# Nanobody design against an integrase SAM-like N-terminal domain-containing protein

The target was an integrase SAM-like N-terminal domain-containing protein from Planctomycetota, possibly a single domain of it.

Target sequence: MLNIPAALFTKYSLLLNKKSVPNSLHNNYKKWLRYYLDFCHKYCHGYAERESLKHFMIKLHEKNLSLAMQKEAARAVEFYYEMLGNNPHPVPLPEGEGSIGSHLPVRREG

Starting nanobody (numbered sequentially, not by an antibody scheme): QVQLVESGGGLVQAEGSLRLSCLVSGDISDNDELGWYRQAPGKQREFVARIHLLGLINYADSVRGRFTISKDNSKKTLYLQMGSLQPEDTAVYYCRLGSRGAYWGQGTQVTVSS

Computed backbone of the complex, before any changes:
Amino acid sequence: MLNIPAALFTKYSLLLNKKSVPNSLHNNYKKWLRYYLDFCHKYCHGYAERESLKHFMIKLHEKNLSLAMQKEAARAVEFYYEMLGNNPHPVPLPEGEGSIGSHLPVRREG
Amino acid sequence: QVQLVESGGGLVQAEGSLRLSCLVSGDISDNDELGWYRQAPGKQREFVARIHLLGLINYADSVRGRFTISKDNSKKTLYLQMGSLQPEDTAVYYCRLGSRGAYWGQGTQVTVSS
Repeated sequence: MLNIPAALFTKYSLLLNKKSVPNSLHNNYKKWLRYYLDFCHKYCHGYAERESLKHFMIKLHEKNLSLAMQKEAARAVEFYYEMLGNNPHPVPLPEGEGSIGSHLPVRREG
Repeated sequence: QVQLVESGGGLVQAEGSLRLSCLVSGDISDNDELGWYRQAPGKQREFVARIHLLGLINYADSVRGRFTISKDNSKKTLYLQMGSLQPEDTAVYYCRLGSRGAYWGQGTQVTVSS
């Protein structure tokens, strides 16, 4: 089990309060975040990379979780990305495209 | 646009040490996820180490206990301290920033002779 610093969950709870998430849902969201971070750690996926959410959602689908549970999991991880300031657009799956100045993204393109 | 520039590679004897650096254009913070990957000839690029928020750190099993990842936000630099190097660690090492898109450096060659 990944040793997650308490400060991370403290920061996450502050975001949930800022977004007016009902307190009754906070424990569920934190459980999903832990599951997501443990998944990323176990399979060597990036914690903050949106491609990792795609892999996580595939895992949850393969485990036959209900659609409602899958949606709750995705929402929990999207709150985590928002806490990090990584994405101005809430997208359920795809990793955000890197900024391009006058040229192609660093990873790709001529 | 983010640019990553690796340095510190070279030729080293087995059991030796090297420290790799990766300079990141722009500011880095605890919210950024930074990592090292490596690619040996004829193999797929593989994960080496990753560092993120407040001490979330992961290592590939093959390097755990020998390599240490760290970052210095004020110097905009990611480090990989490599100890107890073995010939199997020979590869091109790449810096990656994943939290703001998928950015890769040009790579730096590490060669460990037996």

All structures and binding changes described here were computed, and none was observed experimentally.

1. The variant with p.Ile57Leu in CDR2 and p.Gly98Gln in CDR3 was expected to be a weaker binder than the starting design, which served as the reference. Position 57 stayed at the fringe of the interface, while Gln98 packed against target Ala48 and Glu49, where glycine had only grazed Glu49. However, the nanobody shifted: its Asn31 lost a hydrogen bond to the target Leu84 backbone, and its His52 left target Ala48. These losses may have outweighed the new packing.

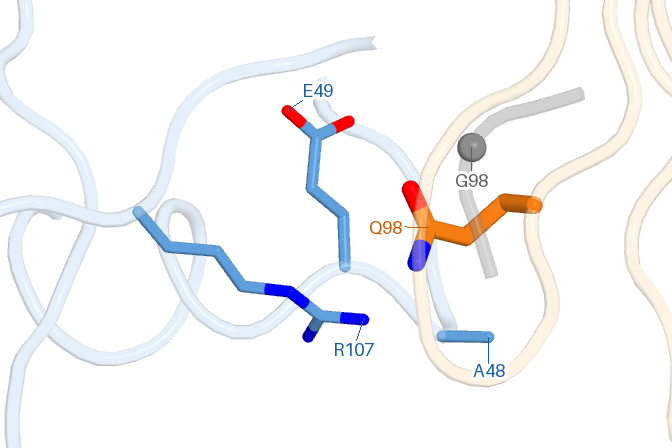
Position 98 in p.Gly98Gln, near target Ala48, Glu49 and Arg107, with the old side chain gray, the new one orange and target residues blue. Only one of the repeated predictions is pictured each time, with dashes for its possible hydrogen bonds; the text counts only contacts that most of the models share.

2. Together, p.His52Phe and p.Leu56Met in CDR2 were predicted to be severely damaging. In the reference, His52 lay against target Tyr47, Ala48 and Leu84, and Leu56 against target Leu2, Pro5 and Tyr47. Both replacements were plausible for such nonpolar surroundings, but the variant could not be placed reliably on the target, leaving the loss unexplained.

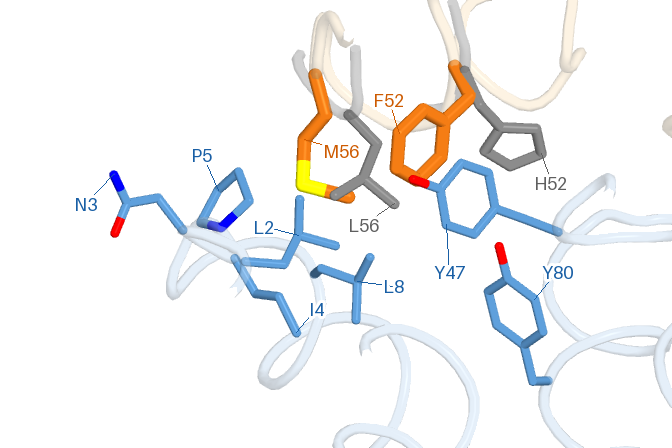
Substitutions p.Leu56Met and p.His52Phe, with target Leu2, Pro5, Tyr47 and Tyr80.

3. Combining p.Arg50Tyr and p.Leu56Ile in CDR2 with p.Ser99Pro in CDR3 was expected to reduce affinity sharply. Arg50 had hydrogen-bonded to the backbone of target Cys44 and His45 and packed along Gly46 and Tyr47. Tyrosine lacks arginine's array of hydrogen-bond donors, which offered one explanation, although the other substitutions and the absence of a dependable model prevented firm attribution.

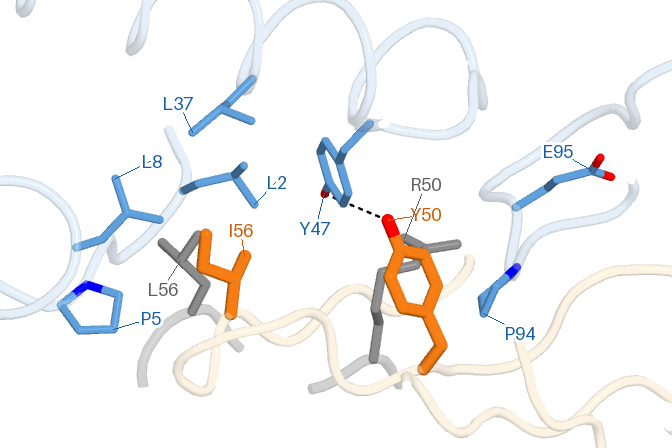
Substitutions p.Leu56Ile and p.Arg50Tyr, with target Leu2, Pro5, Leu37 and Tyr47.

4. On its own, p.Gly98Gln scored below the reference in predicted binding. It put a polar side chain where glycine had scarcely reached target Glu49. No trustworthy binding position emerged, so the packing seen in variant 1 could not be confirmed.

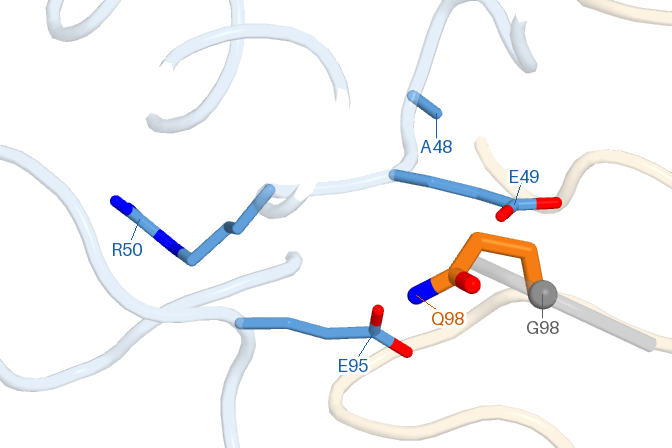
Substitution p.Gly98Gln laid onto the reference pose, beside target Ala48 and Glu49.

5. The CDR3 substitution p.Tyr103Asp was predicted to be damaging. Neither residue kept a steady contact with the target, so the interface did not explain the result. Exchanging an aromatic ring for a negative charge may have affected the nanobody's own loop.

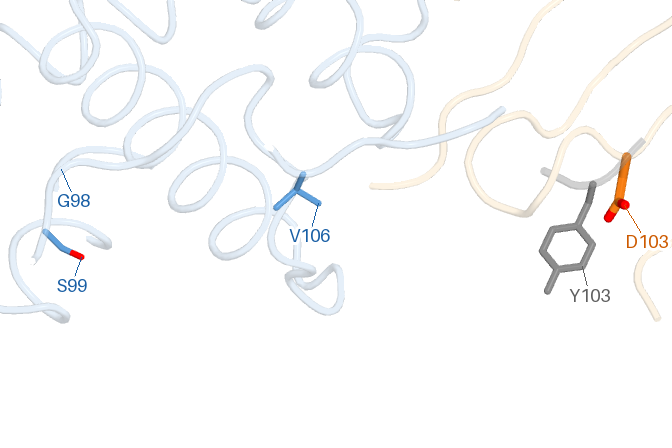
Substitution p.Tyr103Asp, with target Gly98, Ser99 and Val106.

6. A variant carrying p.Asn31Thr in CDR1, plus p.Ser99Tyr and p.Gly101Phe in CDR3, was expected to be a much weaker binder. Asn31 had hydrogen-bonded to target Lys11 and the Leu84 backbone, whereas Ser99 was peripheral and Gly101 had no lasting contact. The modelled complex was uncertain; either the shorter reach of threonine or the bulk of two new rings could have contributed.

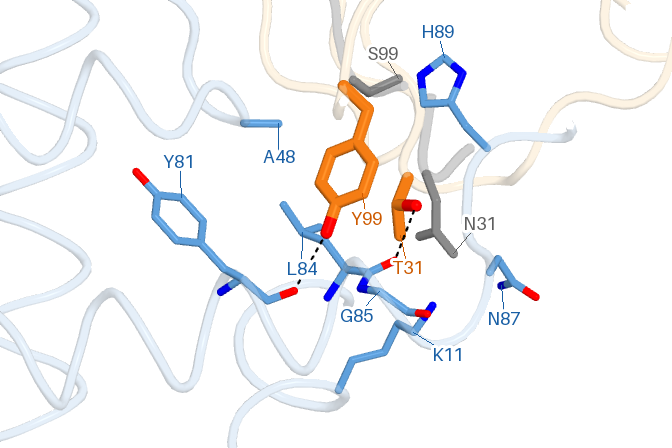
Substitutions p.Asn31Thr and p.Ser99Tyr, with target Lys11, Ala48, Leu84 and Gly85.

7. Predicted binding for p.Glu33Asn in CDR1, with p.Leu56Pro and p.Ser99Val, scored far below the reference, and no convincing complex formed. Glu33 had packed along target Gly46 to Ala48 and hydrogen-bonded to the backbone of Tyr47 and Ala48. Asparagine is shorter and uncharged, and proline could have distorted CDR2 where it met the target's N-terminus, but these effects were not separable.

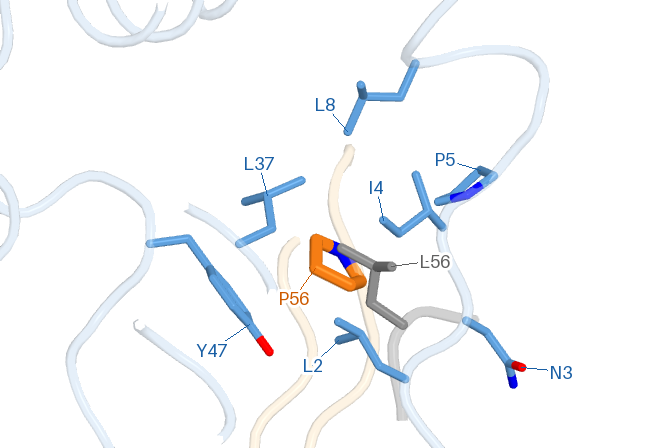
Substitution p.Leu56Pro, with target Leu2, Pro5, Leu37 and Tyr47.

8. The single substitution p.Glu33Gly was expected to reduce affinity greatly. It removed the side chain that had lain along target Gly46 to Ala48, and the nanobody no longer had a well-defined position. Glutamate's packing and backbone hydrogen bonds apparently mattered more than any repulsion from nearby target Glu49.

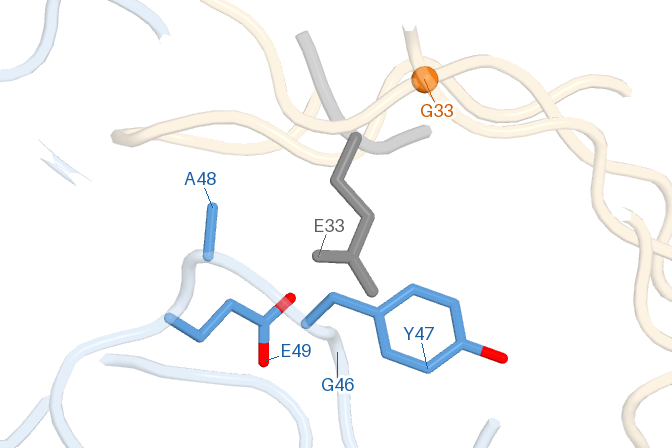
Substitution p.Glu33Gly, beside target Gly46, Tyr47, Ala48 and Glu49.

9. The combination of p.His52Phe, p.Ile57Leu and p.Gly98Gln was predicted to be advantageous and became the reference. Phe52 kept histidine's partners, target Tyr47, Ala48 and Leu84; Leu57 remained marginal, and Gln98 packed against target Glu49. The nanobody shifted, moving its Glu33 away from target Ala48 and the like charge of Glu49. Only Phe52 distinguished this design from variant 1, suggesting that a nonpolar ring suited the patch better than histidine. Given variant 2, that benefit seemed to depend on the surrounding sequence.

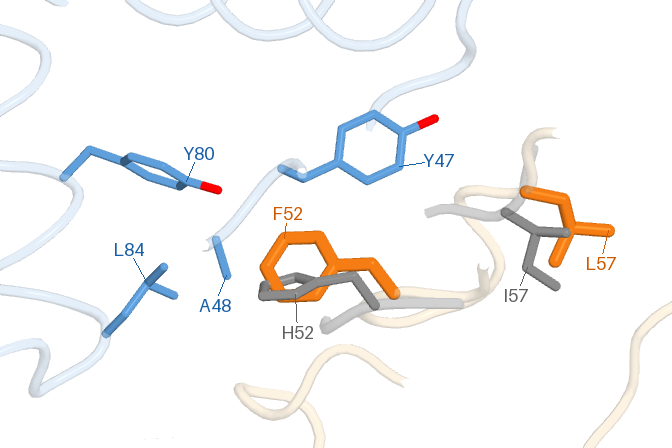
Substitutions p.His52Phe and p.Ile57Leu, with target Tyr47, Ala48, Tyr80 and Leu84.

10. In CDR2, p.Leu54Glu was expected to enhance affinity, and it was carried forward. Leu54 had packed on target Pro5, Ala7 and Leu8 in the starting design but had no steady contact in the current reference, and neither did Glu54. Contacts therefore did not account for the gain, though a charged side chain may have suited a position left facing solvent.

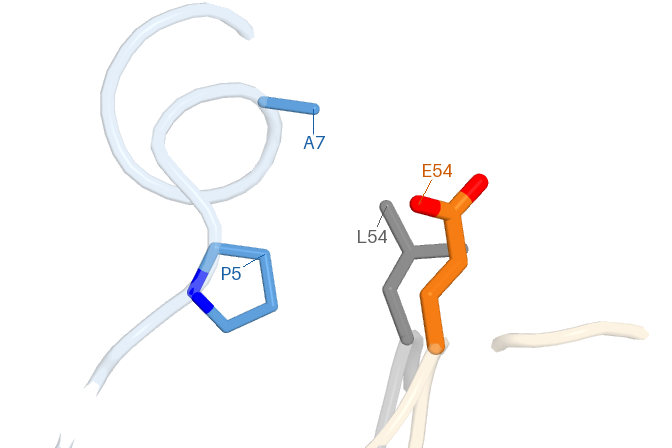
Substitution p.Leu54Glu, near target Pro5 and Ala7.

11. Introducing p.Leu53Pro and p.Leu57Pro into CDR2 was predicted to be highly damaging. Leu53 had rested on Leu8 in a target helix, while Leu57 only brushed target His41 and Tyr47. Proline restricts the backbone and lacks an amide hydrogen, so the pair may have deformed the loop, but no reliable structure was available to show this.

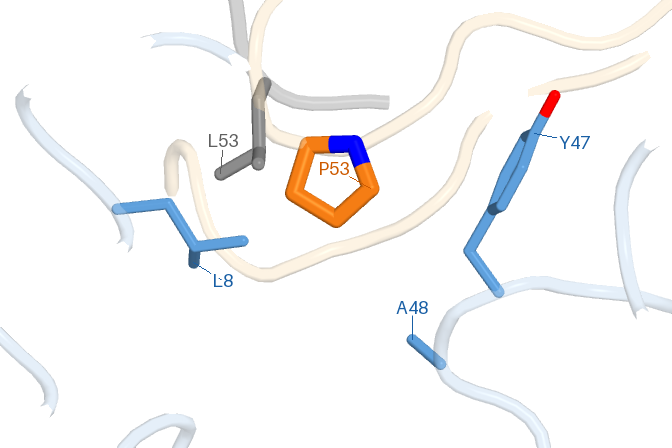
Substitution p.Leu53Pro laid onto the reference pose, with target Leu8, Tyr47 and Ala48.

12. With p.Leu56Met and p.Tyr59Met in CDR2, the nanobody was expected to be a stronger binder, and it became the new reference. Met56 retained leucine's contacts with target Leu2, Pro5 and Tyr47 and also reached Ile4 and Leu37. Position 59 only skimmed target Cys44 before and after. As the nanobody shifted, its Leu57 backbone gained a hydrogen bond to target Tyr47. Long, flexible methionine plausibly filled the hydrophobic patch better here, although it was never tested alone and had also been part of variant 2.

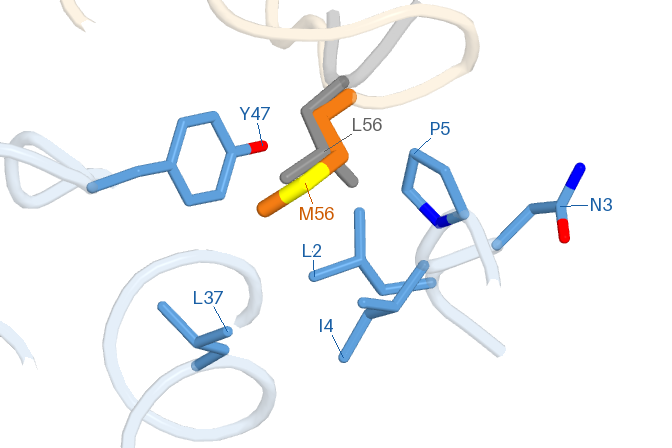
Substitution p.Leu56Met, among target Leu2, Ile4, Pro5, Leu37 and Tyr47.

13. The pairing of p.Gly55Tyr in CDR2 and p.Arg96Tyr in CDR3 scored far below the reference in predicted affinity, with no credible binding arrangement. Tyrosine could not replace the salt bridge between Arg96 and target Glu49. It also added bulk at position 55, where glycine had lightly touched target Asn3 and may have allowed a tight turn. Either could have been responsible.

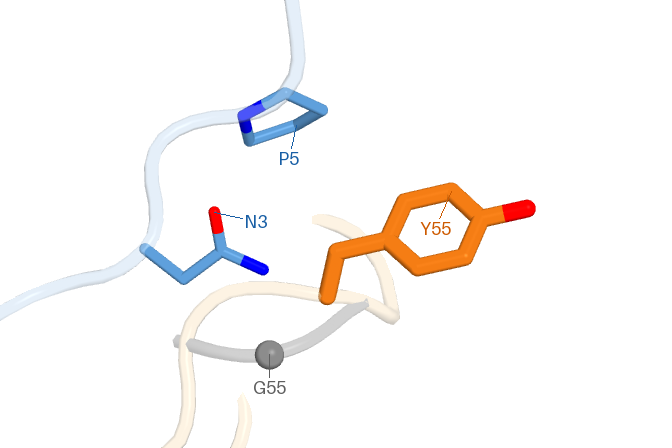
Substitution p.Gly55Tyr, near target Asn3 and Pro5.

14. The substitution p.Glu33Gln was expected to reduce affinity substantially. Glu33 had packed on target Gly46 and Tyr47 and hydrogen-bonded to the Tyr47 backbone, with target Glu49 again close by. Gln33 instead met target Lys63 in a shifted complex, where binder Met56 lost target Ile4 and binder Asn58 lost its packing on target His41. Because glutamine is nearly the same size, this result and variant 8 pointed to the carboxylate itself, a good acceptor for backbone amides.

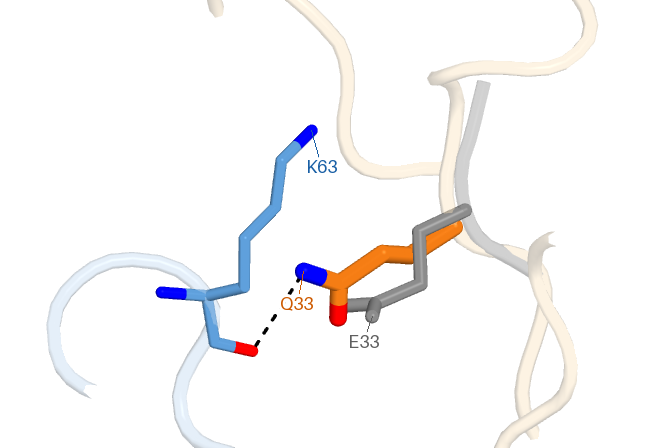
Substitution p.Glu33Gln beside target Lys63, with the reference binder laid onto the new pose.

15. A much weaker binder was expected from p.Leu57Arg, p.Asn58Met and p.Gln98Arg together. Asn58 had packed on target His41 and hydrogen-bonded to its backbone, a bond that methionine's side chain could not readily supply. The arginines added positive charge where Leu57 had bonded to target Tyr47 and Gln98 had met target Glu49. The placement was too uncertain to single out a cause.

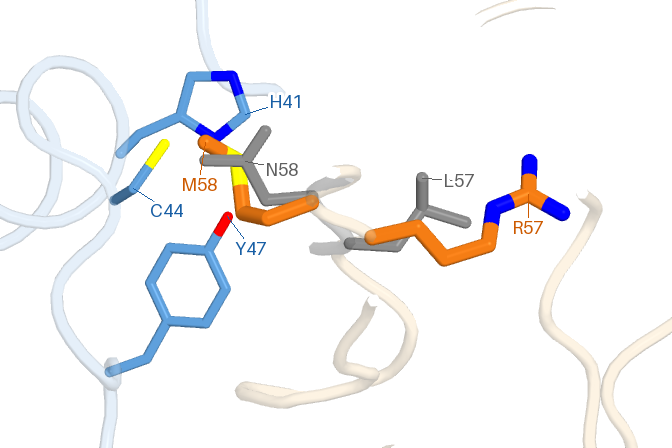
Substitutions p.Asn58Met and p.Leu57Arg laid onto the reference pose, with target His41, Cys44 and Tyr47.

16. In CDR3, p.Arg100Gly was predicted to be tolerated, with essentially no change, and the reference was kept. Arg100 had made only glancing contact with target Gly85, Asn86 and Pro88, and glycine still grazed Asn86. Binder Asn31 regained its hydrogen bond to target Lys11. The arginine side chain appeared to contribute little.

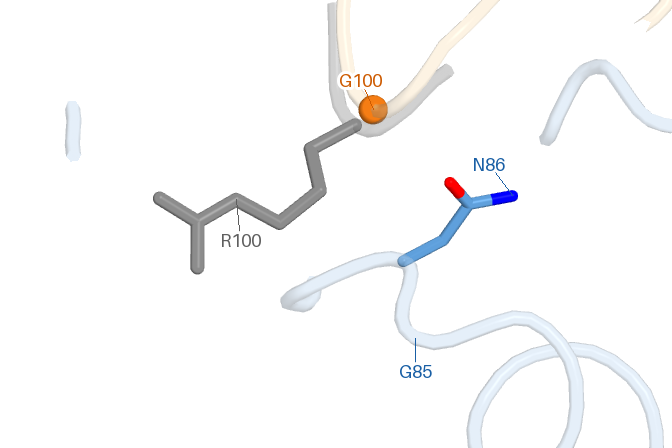
Substitution p.Arg100Gly, near target Gly85 and Asn86.

17. The substitution p.Phe52Val was predicted to be strongly damaging. Phenylalanine had spanned target Tyr47, Ala48 and Leu84, but valine reached only Tyr47. The nanobody moved, and its Glu33 lost packing on target Tyr47. New contacts from Glu33 to the target Ala48 backbone and from Met56 to target Leu8 did not compensate, suggesting that position 52 needed a ring's size as well as nonpolar character.

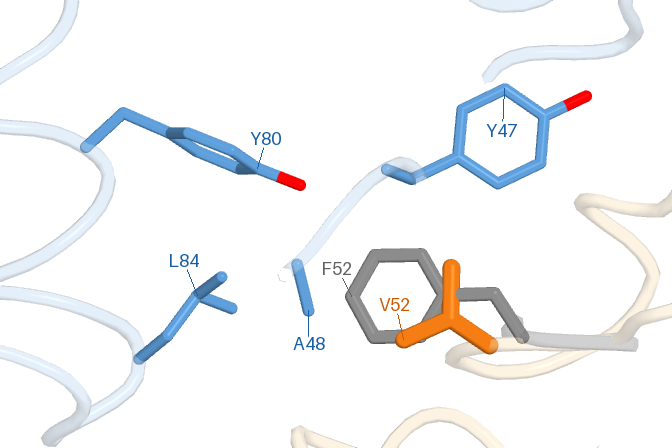
Substitution p.Phe52Val, with target Tyr47, Ala48, Tyr80 and Leu84.

18. Jointly, p.Leu53Ile and p.Ser99Ala were expected to reduce affinity. The β-branched Ile53 only brushed target Pro5 and Leu8, whereas leucine had packed on Leu8. Ala99 lost the backbone hydrogen bond that Ser99 had made to target Asn86, and binder Met56 lost target Ile4. Gains between binder Asn31 and target Lys11, and binder Gln98 and target Ala48, seemed insufficient to offset this.

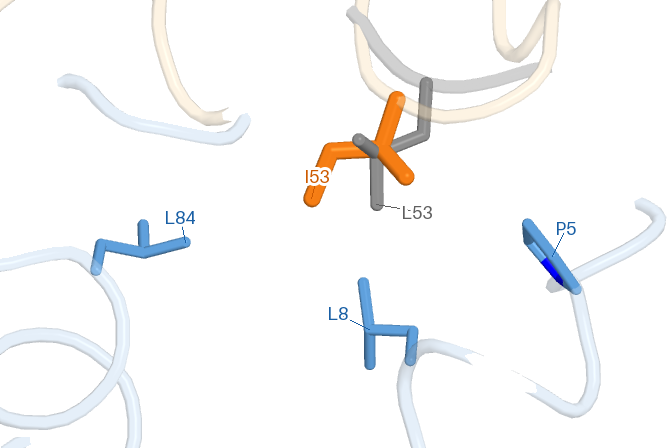
Substitution p.Leu53Ile with target Pro5, Leu8 and Leu84, the reference binder laid onto the new pose.

The best design was variant 12, which carried p.His52Phe, p.Leu54Glu, p.Leu56Met, p.Ile57Leu, p.Tyr59Met and p.Gly98Gln. It was expected to be a far stronger binder than the starting nanobody, and its interface was modelled with confidence.

Final sequence: QVQLVESGGGLVQAEGSLRLSCLVSGDISDNDELGWYRQAPGKQREFVARIFLEGMLNMADSVRGRFTISKDNSKKTLYLQMGSLQPEDTAVYYCRLQSRGAYWGQGTQVTVSS

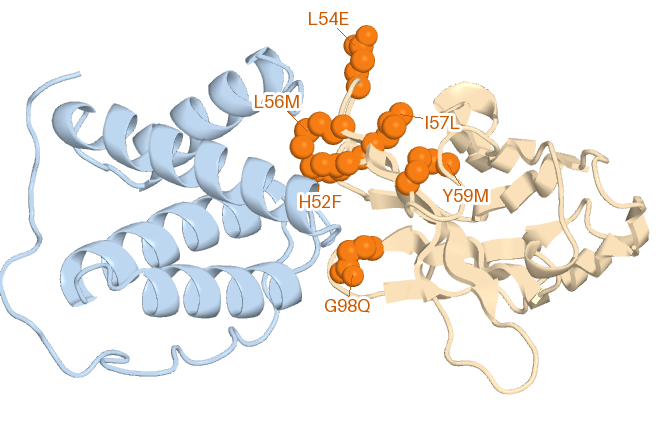
The final complex, with the target pale blue, the binder pale orange and side chains that differ from the start as orange spheres.

Overall, the predictions favored a binder that gripped the target's Cys44 to Glu49 loop with polar groups and covered the neighboring hydrophobic surface. The clearest preferences were glutamate at binder position 33, against the target Tyr47 backbone, and phenylalanine at 52, across target Tyr47, Ala48 and Leu84. With less direct support, they favored methionine at 56 for the patch formed by target Leu2, Ile4, Pro5, Leu37 and Tyr47, and leucine at 53 for target Leu8.

The favored design also kept binder Arg50 and Asn58 bonded to the target backbone at Cys44 and His41, and binder Arg96 paired with target Glu49. Binder Asn31 and framework Phe47 packed on target Leu84 and Cys44, respectively, while binder Leu57 and Ser99 made backbone hydrogen bonds to target Tyr47 and Asn86. Away from this core, glutamate was preferred to leucine at binder position 54, and the side chain at 100 was dispensable. The predictions argued against removing the carboxylate at 33, shrinking residue 52 or placing aspartate at 103. On the evidence of combined substitutions only, they also disfavored prolines in CDR2 and replacement of Arg50, Asn58 or Arg96.